Fitting a minibinder to a Halosimplex output domain

A leucine sits partway along a helix of the Halobacterial output domain-containing protein from Halosimplex, just ahead of a strand dotted with glutamates. This protein was the target for a 94-residue minibinder. All structures here were model-generated, and the effects on binding were predicted from them rather than measured.

The target: MLSTKVSTEIAAREGVDPLQLDEPLYDVIDIGALERLVETAGGRQESELEVEFTYYGYDVVVDGSGAVTVTGGPSAAGDAAGESADQPATGR

The starting binder: SREAERERLRAEAERILADWARRRGLDPDDDIEADIEVEDEDGRLSLSLYVPFLDARRSALNLAIELLADIAENDVDLFRPFRIDRNGDLRRVN

In silico complex, binder last:
């Protein structure tokens, strides 16, 4: 489940249990709809879908394969939005 | 015919968006502004959707996600190559 993946990853970075997160994920993003989109569109074009949002000050990216990438954090000032660990941004 | 298919896809996306908005108490003509374009690039059809609802960015993101999920469930190959950013804007993925 994407909701469990995201909540577990954020809680680990915050040093708490996922149940102790005061801001529930569903207040930030419709995680149920996101999971439906990934399962439906990802099965056809899994490498061409990415959804980016912010949760607890972290940048969260979910791709079409259902992979969750979390970057940034409390010291995210100056952090580039949309940065993934493996894909360089196309630029100059 | 590609022209007929393009028109059908646009009409379907508009109907889904309008129905989605009404279920949430939004007026699709006043509260949501979306430009639905069907591109015939490389002989394929794609849909580009912009939701410039700045006052409710989380709502715009959720609208875009749910709309695309509904369209994809209706067997429409519309998601090439898409990225939904934190503002709900649909962007091409390089």
């Amino acid at each position: 489940m994407l909701s469990t993946k995201v909540s577990t990853e954020i809680a680990a970075r915050e040093g708490v249990d996922p149940l102790q997160l005061d801001e529930p994920l569903y207040d930030v993003i419709d995680i149920g709809a996101l999971e439906r989109l990934v399962e439906t569109a990802g099965g056809r074009q899994e490498s061409e879908l990415e959804v980016e949002f912010t949760y607890y000050g972290y940048d969260v990216v979910v791709d079409g394969s259902g992979a969750v990438t979390v970057t940034g954090g409390p010291s995210a000032a100056g952090d580039a939005a949309g940065e993934s660990a493996d894909q360089p941004a196309t630029g100059r | 015919s590609r022209e007929a298919e393009r028109e059908r896809l646009r009409a379907e996306a508009e109907r889904i968006l309008a129905d989605w908005a009404r279920r949430r108490g939004l007026d699709p003509d006043d509260d949501i502004e979306a430009d639905i374009e069907v591109e015939d690039e490389d002989g394929r059809l794609s849909l580009s959707l912009y939701v410039p609802f700045l006052d409710a960015r989380r709502s715009a993101l959720n609208l875009a996600i749910e709309l695309l999920a509904d369209i994809a469930e209706n067997d429409v190959d519309l998601f090439r190559p898409f990225r939904i950013d934190r503002n709900g804007d649909l962007r091409r993925v390089n």

The starting binder had no reliable docked position. It was the first reference, meaning the best design so far, on which new swaps were made. Swaps always refer to the binder.

The first design was E73K+R83K+I84Y+R86T, at positions with no contacts that could yet be assigned. With these in place, the target was predicted to be engaged worse than by the reference. The variant had no trustworthy pose either, leaving the drop unexplained.

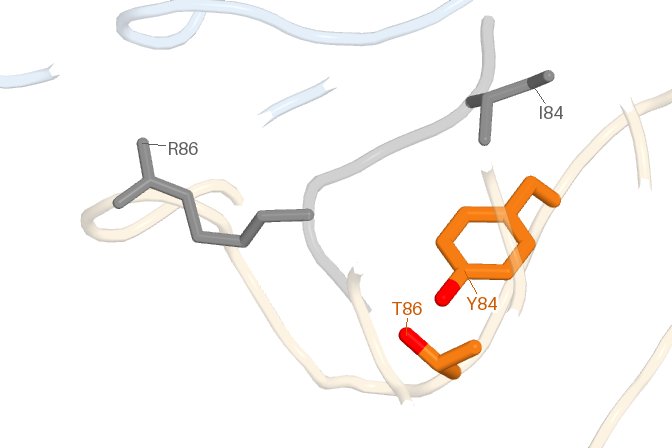
R86T and I84Y, with old side chains gray and new ones orange; target residues, blue in these close-ups, are too distant to appear. In every panel, a dashed line is a polar contact in that particular model; the text follows the consensus of the predictions, so the two can differ.

D29E+D85N changed a loop aspartate and another in the binder's third strand, neither with a known partner. One would expect this variant to bind about as tightly as the reference. Docking remained uncertain, and the pair was dropped.

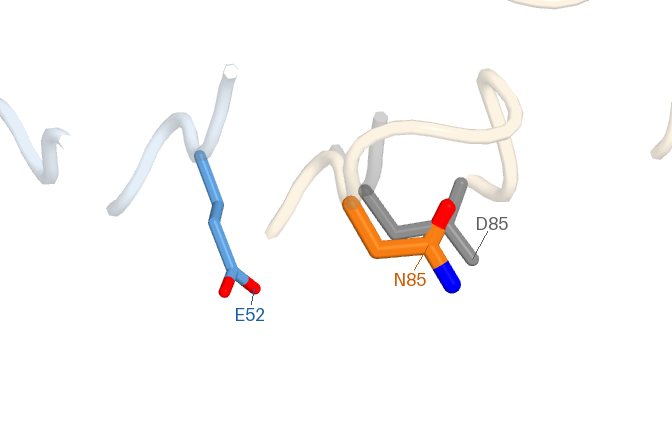
D85N and the target's E52.

D85N was then tried alone, removing that strand aspartate's charge while keeping its shape. It appeared neutral for predicted binding, again without a settled pose, and was not kept.

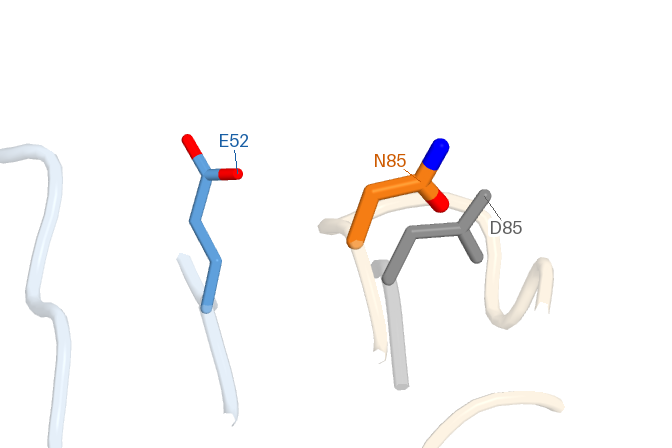
D85N alone, with the target's E52.

I65P+V76A altered the binder's second helix and the loop after it, where contacts were still unknown. The pair impaired modelled binding. No clear pose emerged, but proline lacks the backbone NH a helix needs, so I65P is a plausible suspect.

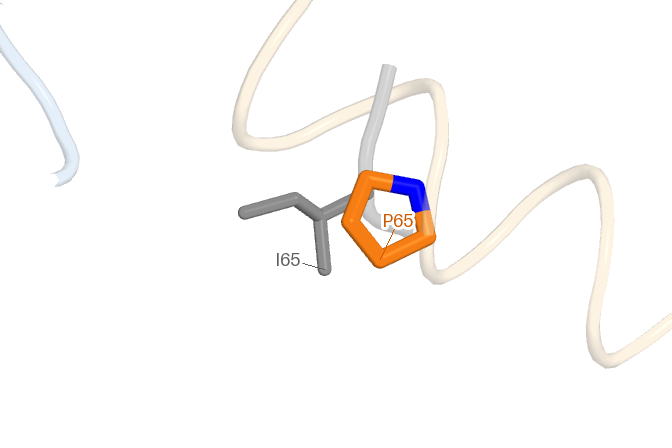
I65P, with no target residue in range.

R44D+V76P+P81N+L90I changed two strand and two loop positions of the still undocked binder. The target was predicted to be engaged better, and this became the reference. A credible pose now appeared: the binder's P76 made a backbone hydrogen bond to the target's R44, and its N81 lay against the target's E48, while its D44 and I90 had no lasting contact. Removing proline 81 may have freed the backbone to pair with the target's strand, though no swap was tested separately.

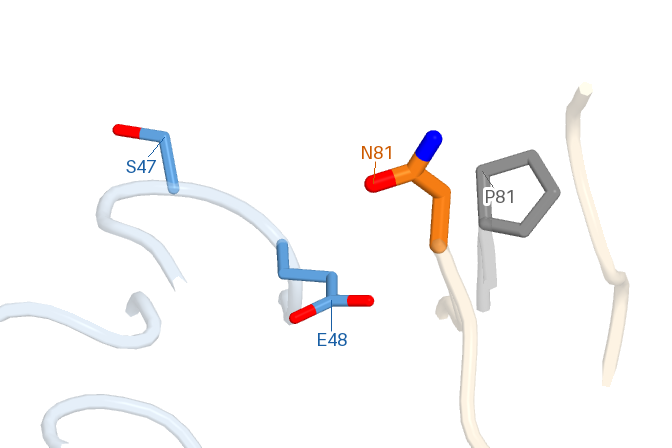
P81N beside the target's S47 and E48.

Next came R58N+F79E. The binder's R58 had rested on the target's D27 and V28, hydrogen-bonding to the D27 backbone, while its F79 lay against the target's L37, A41 and R44. One would expect this variant to bind more weakly. N58 touched and hydrogen-bonded to V28, but E79 found no stable partner. The binder's F82 also lost its backbone bond to the target's E48, and its R86 left the target's F53. A carboxylate is probably a poor substitute for a ring on that largely nonpolar patch.

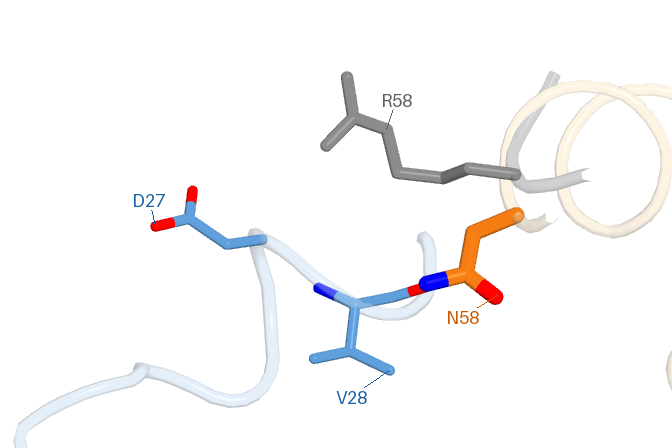
R58N with the target's D27 and V28.

I65F+P76V+F79M+R86Q changed four contact positions. I65 had nestled among the target's I29, A33, L34 and L37, P76 had bonded to R44, and F79 had covered its helical patch. R86 had paired backbones with the target's E52, leaned on F53 and formed a salt bridge with D59. The set appeared to compromise predicted binding severely, and no dependable pose survived. Crowding at 65 and the lost charge at 86 are both possible causes.

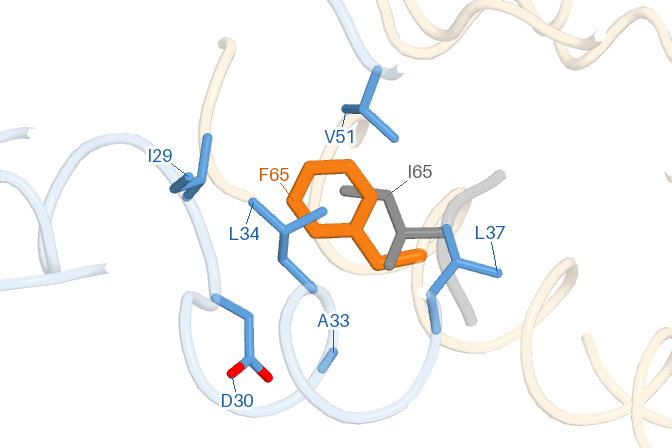
I65F among the target's I29, D30, A33, L34, L37 and V51.

In R58L+L68T+A72E+R80K, the old R58 had held the target's D27 and V28, L68 had touched L37, A72 had touched T40, and R80 had grazed E48. These swaps impaired modelled binding. L58 kept V28 but could not make arginine's hydrogen bond, T68 still reached L37, E72 only brushed the target, and K80 had no steady partner. The binder's F79 slipped off L37 and A41, and its R86 off F53. New contacts from P76 to the target's R44 and from R86 to its T54 apparently did not compensate.

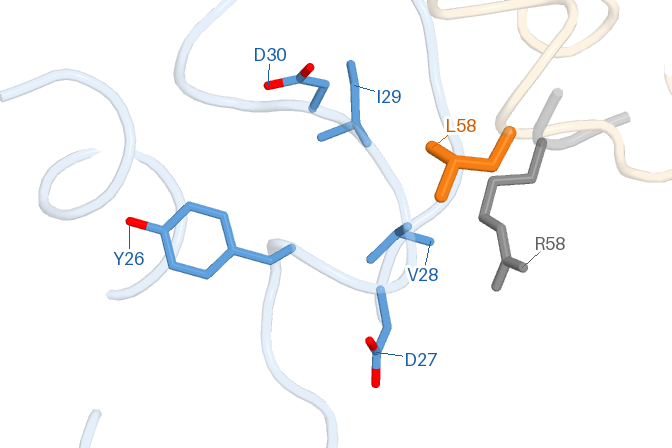
R58L with the target's Y26 through D30.

R58I+L61H+L68V+D85K revisited R58 and L68, along with L61, which had sat against the target's I29 and F53, and D85, which had skimmed E52. The target was predicted to be engaged far worse, and the pose became unreliable. A polar histidine between hydrophobic partners and two β-branched residues in a helix may all have contributed.

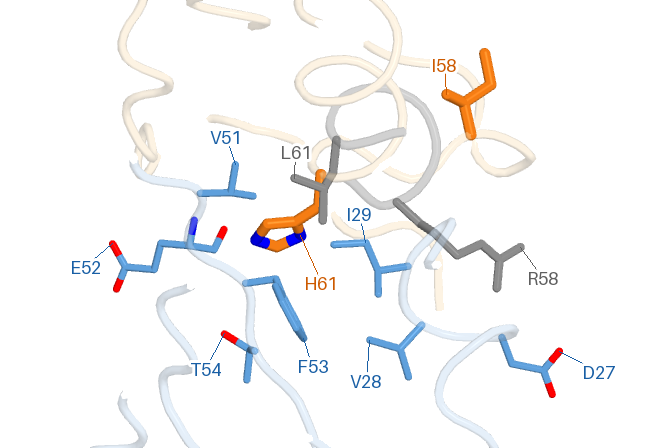
L61H and R58I near the target's D27 to I29 and V51 to T54.

A69I enlarged a residue of the second helix that had scarcely reached the target's L37. One would expect this variant to bind more tightly, and it became the reference. The isoleucine packed against the target's A33, R36 and L37. Here the credit belongs to one swap, which likely filled space that alanine had left open.

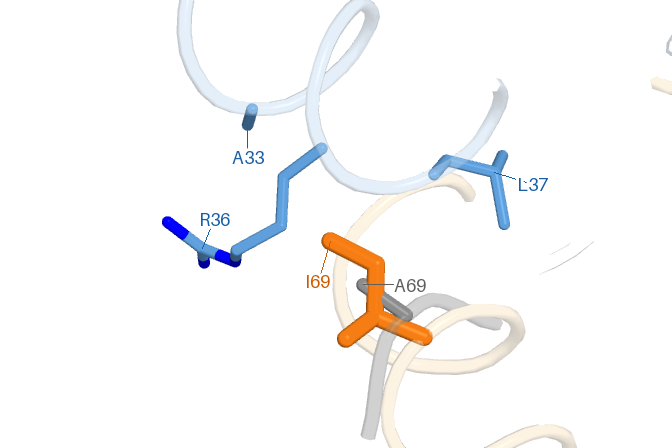
A69I with the target's A33, R36 and L37.

L68F+F79M exchanged two residues that had both touched the target's L37, with F79 also covering A41 and R44. The pair appeared to compromise predicted binding badly. F68 reached both L37 and L49, but M79 held no consistent contact, and the binder's R86 came away from the target's F53. Flexible methionine may have been unable to replace the flat ring, or F68 may have displaced it.

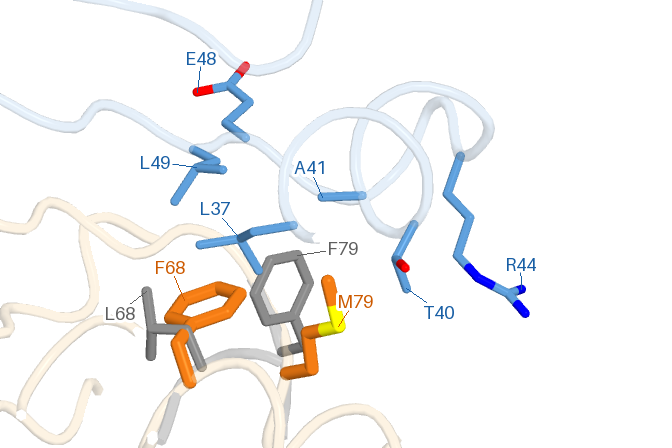
F79M and L68F with the target's L37, T40, A41, R44, E48 and L49.

I69F+N81D+I84K+D85E changed the new isoleucine and three residues along the target's strand. N81 had paired backbones with the target's E48, I84 had done so with E50 and E52 while packing on V51, and D85 had grazed E52. The swaps greatly impaired modelled binding and left no convincing pose. Acids beside target glutamates, lysine against a valine and an oversized ring at 69 were all potential liabilities.

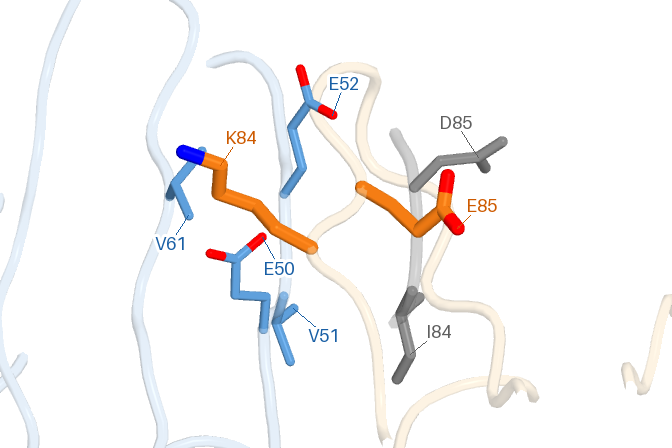
I84K and D85E with the target's E50, V51, E52 and V61.

N62V+F79I+F82Y+D85K followed. N62 had hydrogen-bonded to the backbone of the target's D30, F79 had covered L37, A41 and R44, F82 had paired backbones with E48 and E50, and D85 had brushed E52. The target was predicted to be engaged much worse, with no secure pose. Valine cannot make asparagine's side-chain hydrogen bond, and the ring at 79 was gone again, but neither loss was isolated.

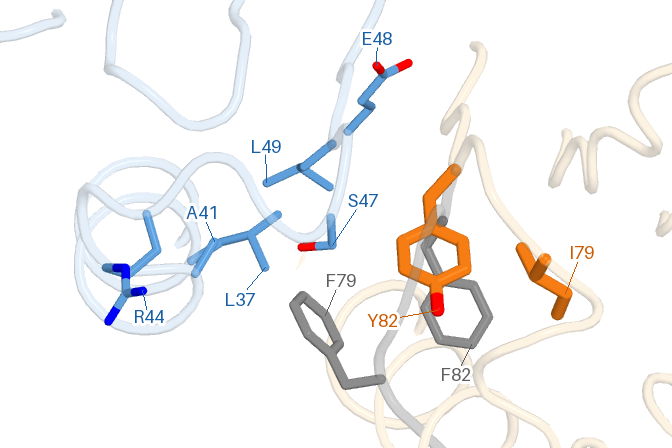
F82Y and F79I with the target's L37, A41, R44, S47, E48 and L49.

P28A+R92Q changed a loop and the last strand of the binder, neither residue having a regular partner on the target. One would expect this variant to bind more tightly, and it became the reference. The new residues made no steady contact either, so the interface offers no explanation.

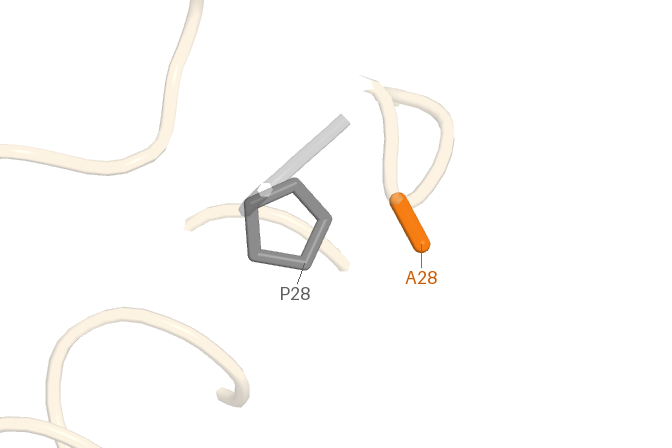
P28A, with no target residue in range.

I69A+D89R reverted the isoleucine, which by now touched only the target's L37, and reversed a charge with no stable target contact. The pair appeared to compromise predicted binding heavily. A69 merely grazed R36 and L37, and R89 found no partner. This fits the earlier gain from isoleucine, although D89R may share the blame.

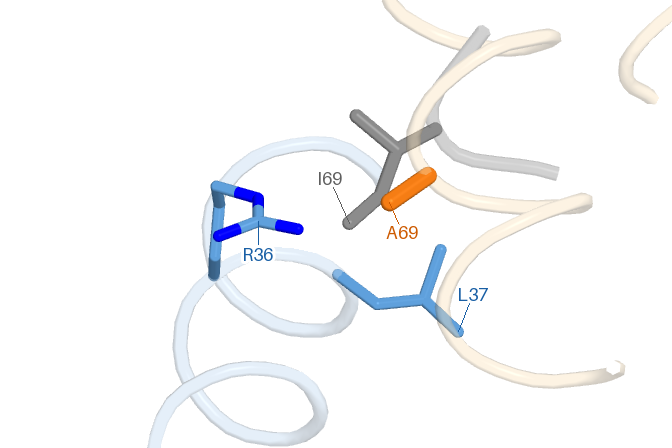
I69A with the target's R36 and L37.

D30A+A56T+I71V+D85N changed three binder residues without lasting target contacts, plus D85 at the fringe of the target's E52. The set improved modelled binding and became the reference. N85 still only brushed E52 and the other three made no steady contact, but the binder's F79 now also reached the target's T40. Shedding negative charge may suit this acidic target, though D85N alone had been neutral in the undocked starting binder.

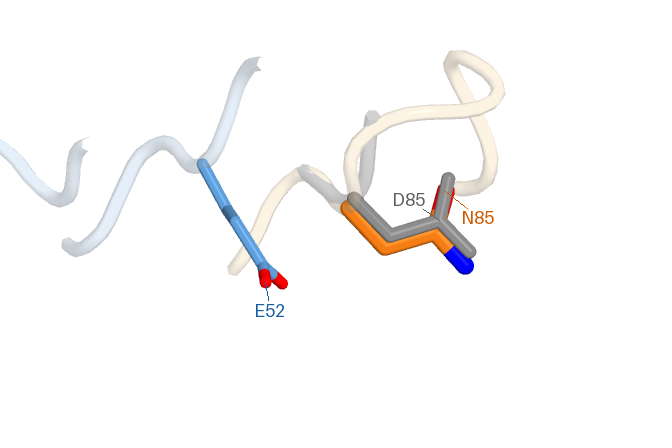
D85N next to the target's E52.

R23E+D70Y changed a residue in each binder helix, neither in steady contact with the target. The target was predicted to be engaged far worse. The new side chains also lacked partners, but the binder's F79 lost T40, and its E66 formed a salt bridge with the target's R36 while nearing the like-charged D30. The effect was presumably indirect, and these shifts do not clearly account for its size.

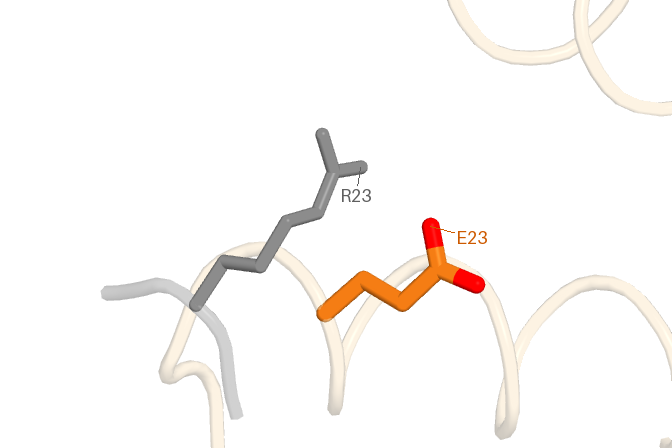
R23E, with no target residue in range.

The best design overall therefore carried R44D+V76P+P81N+L90I, A69I, P28A+R92Q and D30A+A56T+I71V+D85N. It had a confidently modelled interface and was predicted to bind far better than the starting binder.

Its sequence: SREAERERLRAEAERILADWARRRGLDADADIEADIEVEDEDGDLSLSLYVPFLDTRRSALNLAIELLIDVAENDPDLFRNFRINRNGDIRQVN

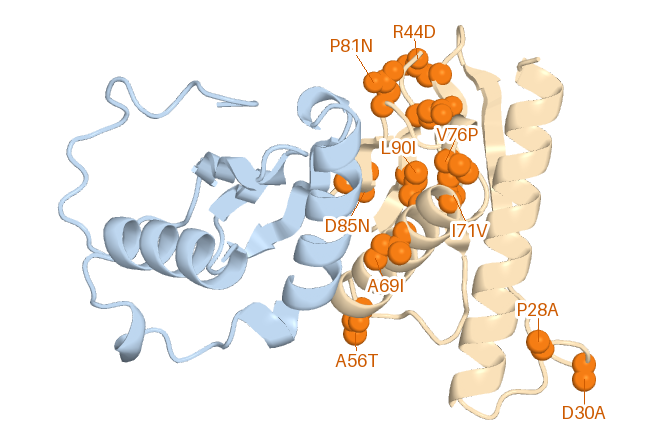
The final complex, with the target pale blue, the binder pale orange and side chains that differ from the start as orange spheres.

The predictions favor a binder that covers the target's hydrophobic patch and pairs with its strand. On the binder's helix, that means aliphatic side chains: L61 against the target's I29, I65 among I29, A33, L34 and L37, and L68 and I69 on L37. Isoleucine over alanine at 69 is the best-isolated preference. The binder's F79 completes the cover across L37, T40, A41 and R44, and every design replacing it fared worse, though always with other swaps. At the rim, the binder's R58 and N62 supply hydrogen bonds to the target backbone, finally at Y26 and D30.

Along the strand, the models favor backbone pairing from the binder's N81, F82, I84 and R86 to the target's E48, E50 and E52, with hydrophobic I84 on V51. Arginines suit this acidic edge, the binder's R83 bridging to E50 and its R86 to E52 and D59. More tentatively, the predictions argue against proline at 65 or 81, bulkier rings at 65, 68 or 69, polar or charged residues on the hydrophobic face, and extra acids beside the target's glutamates.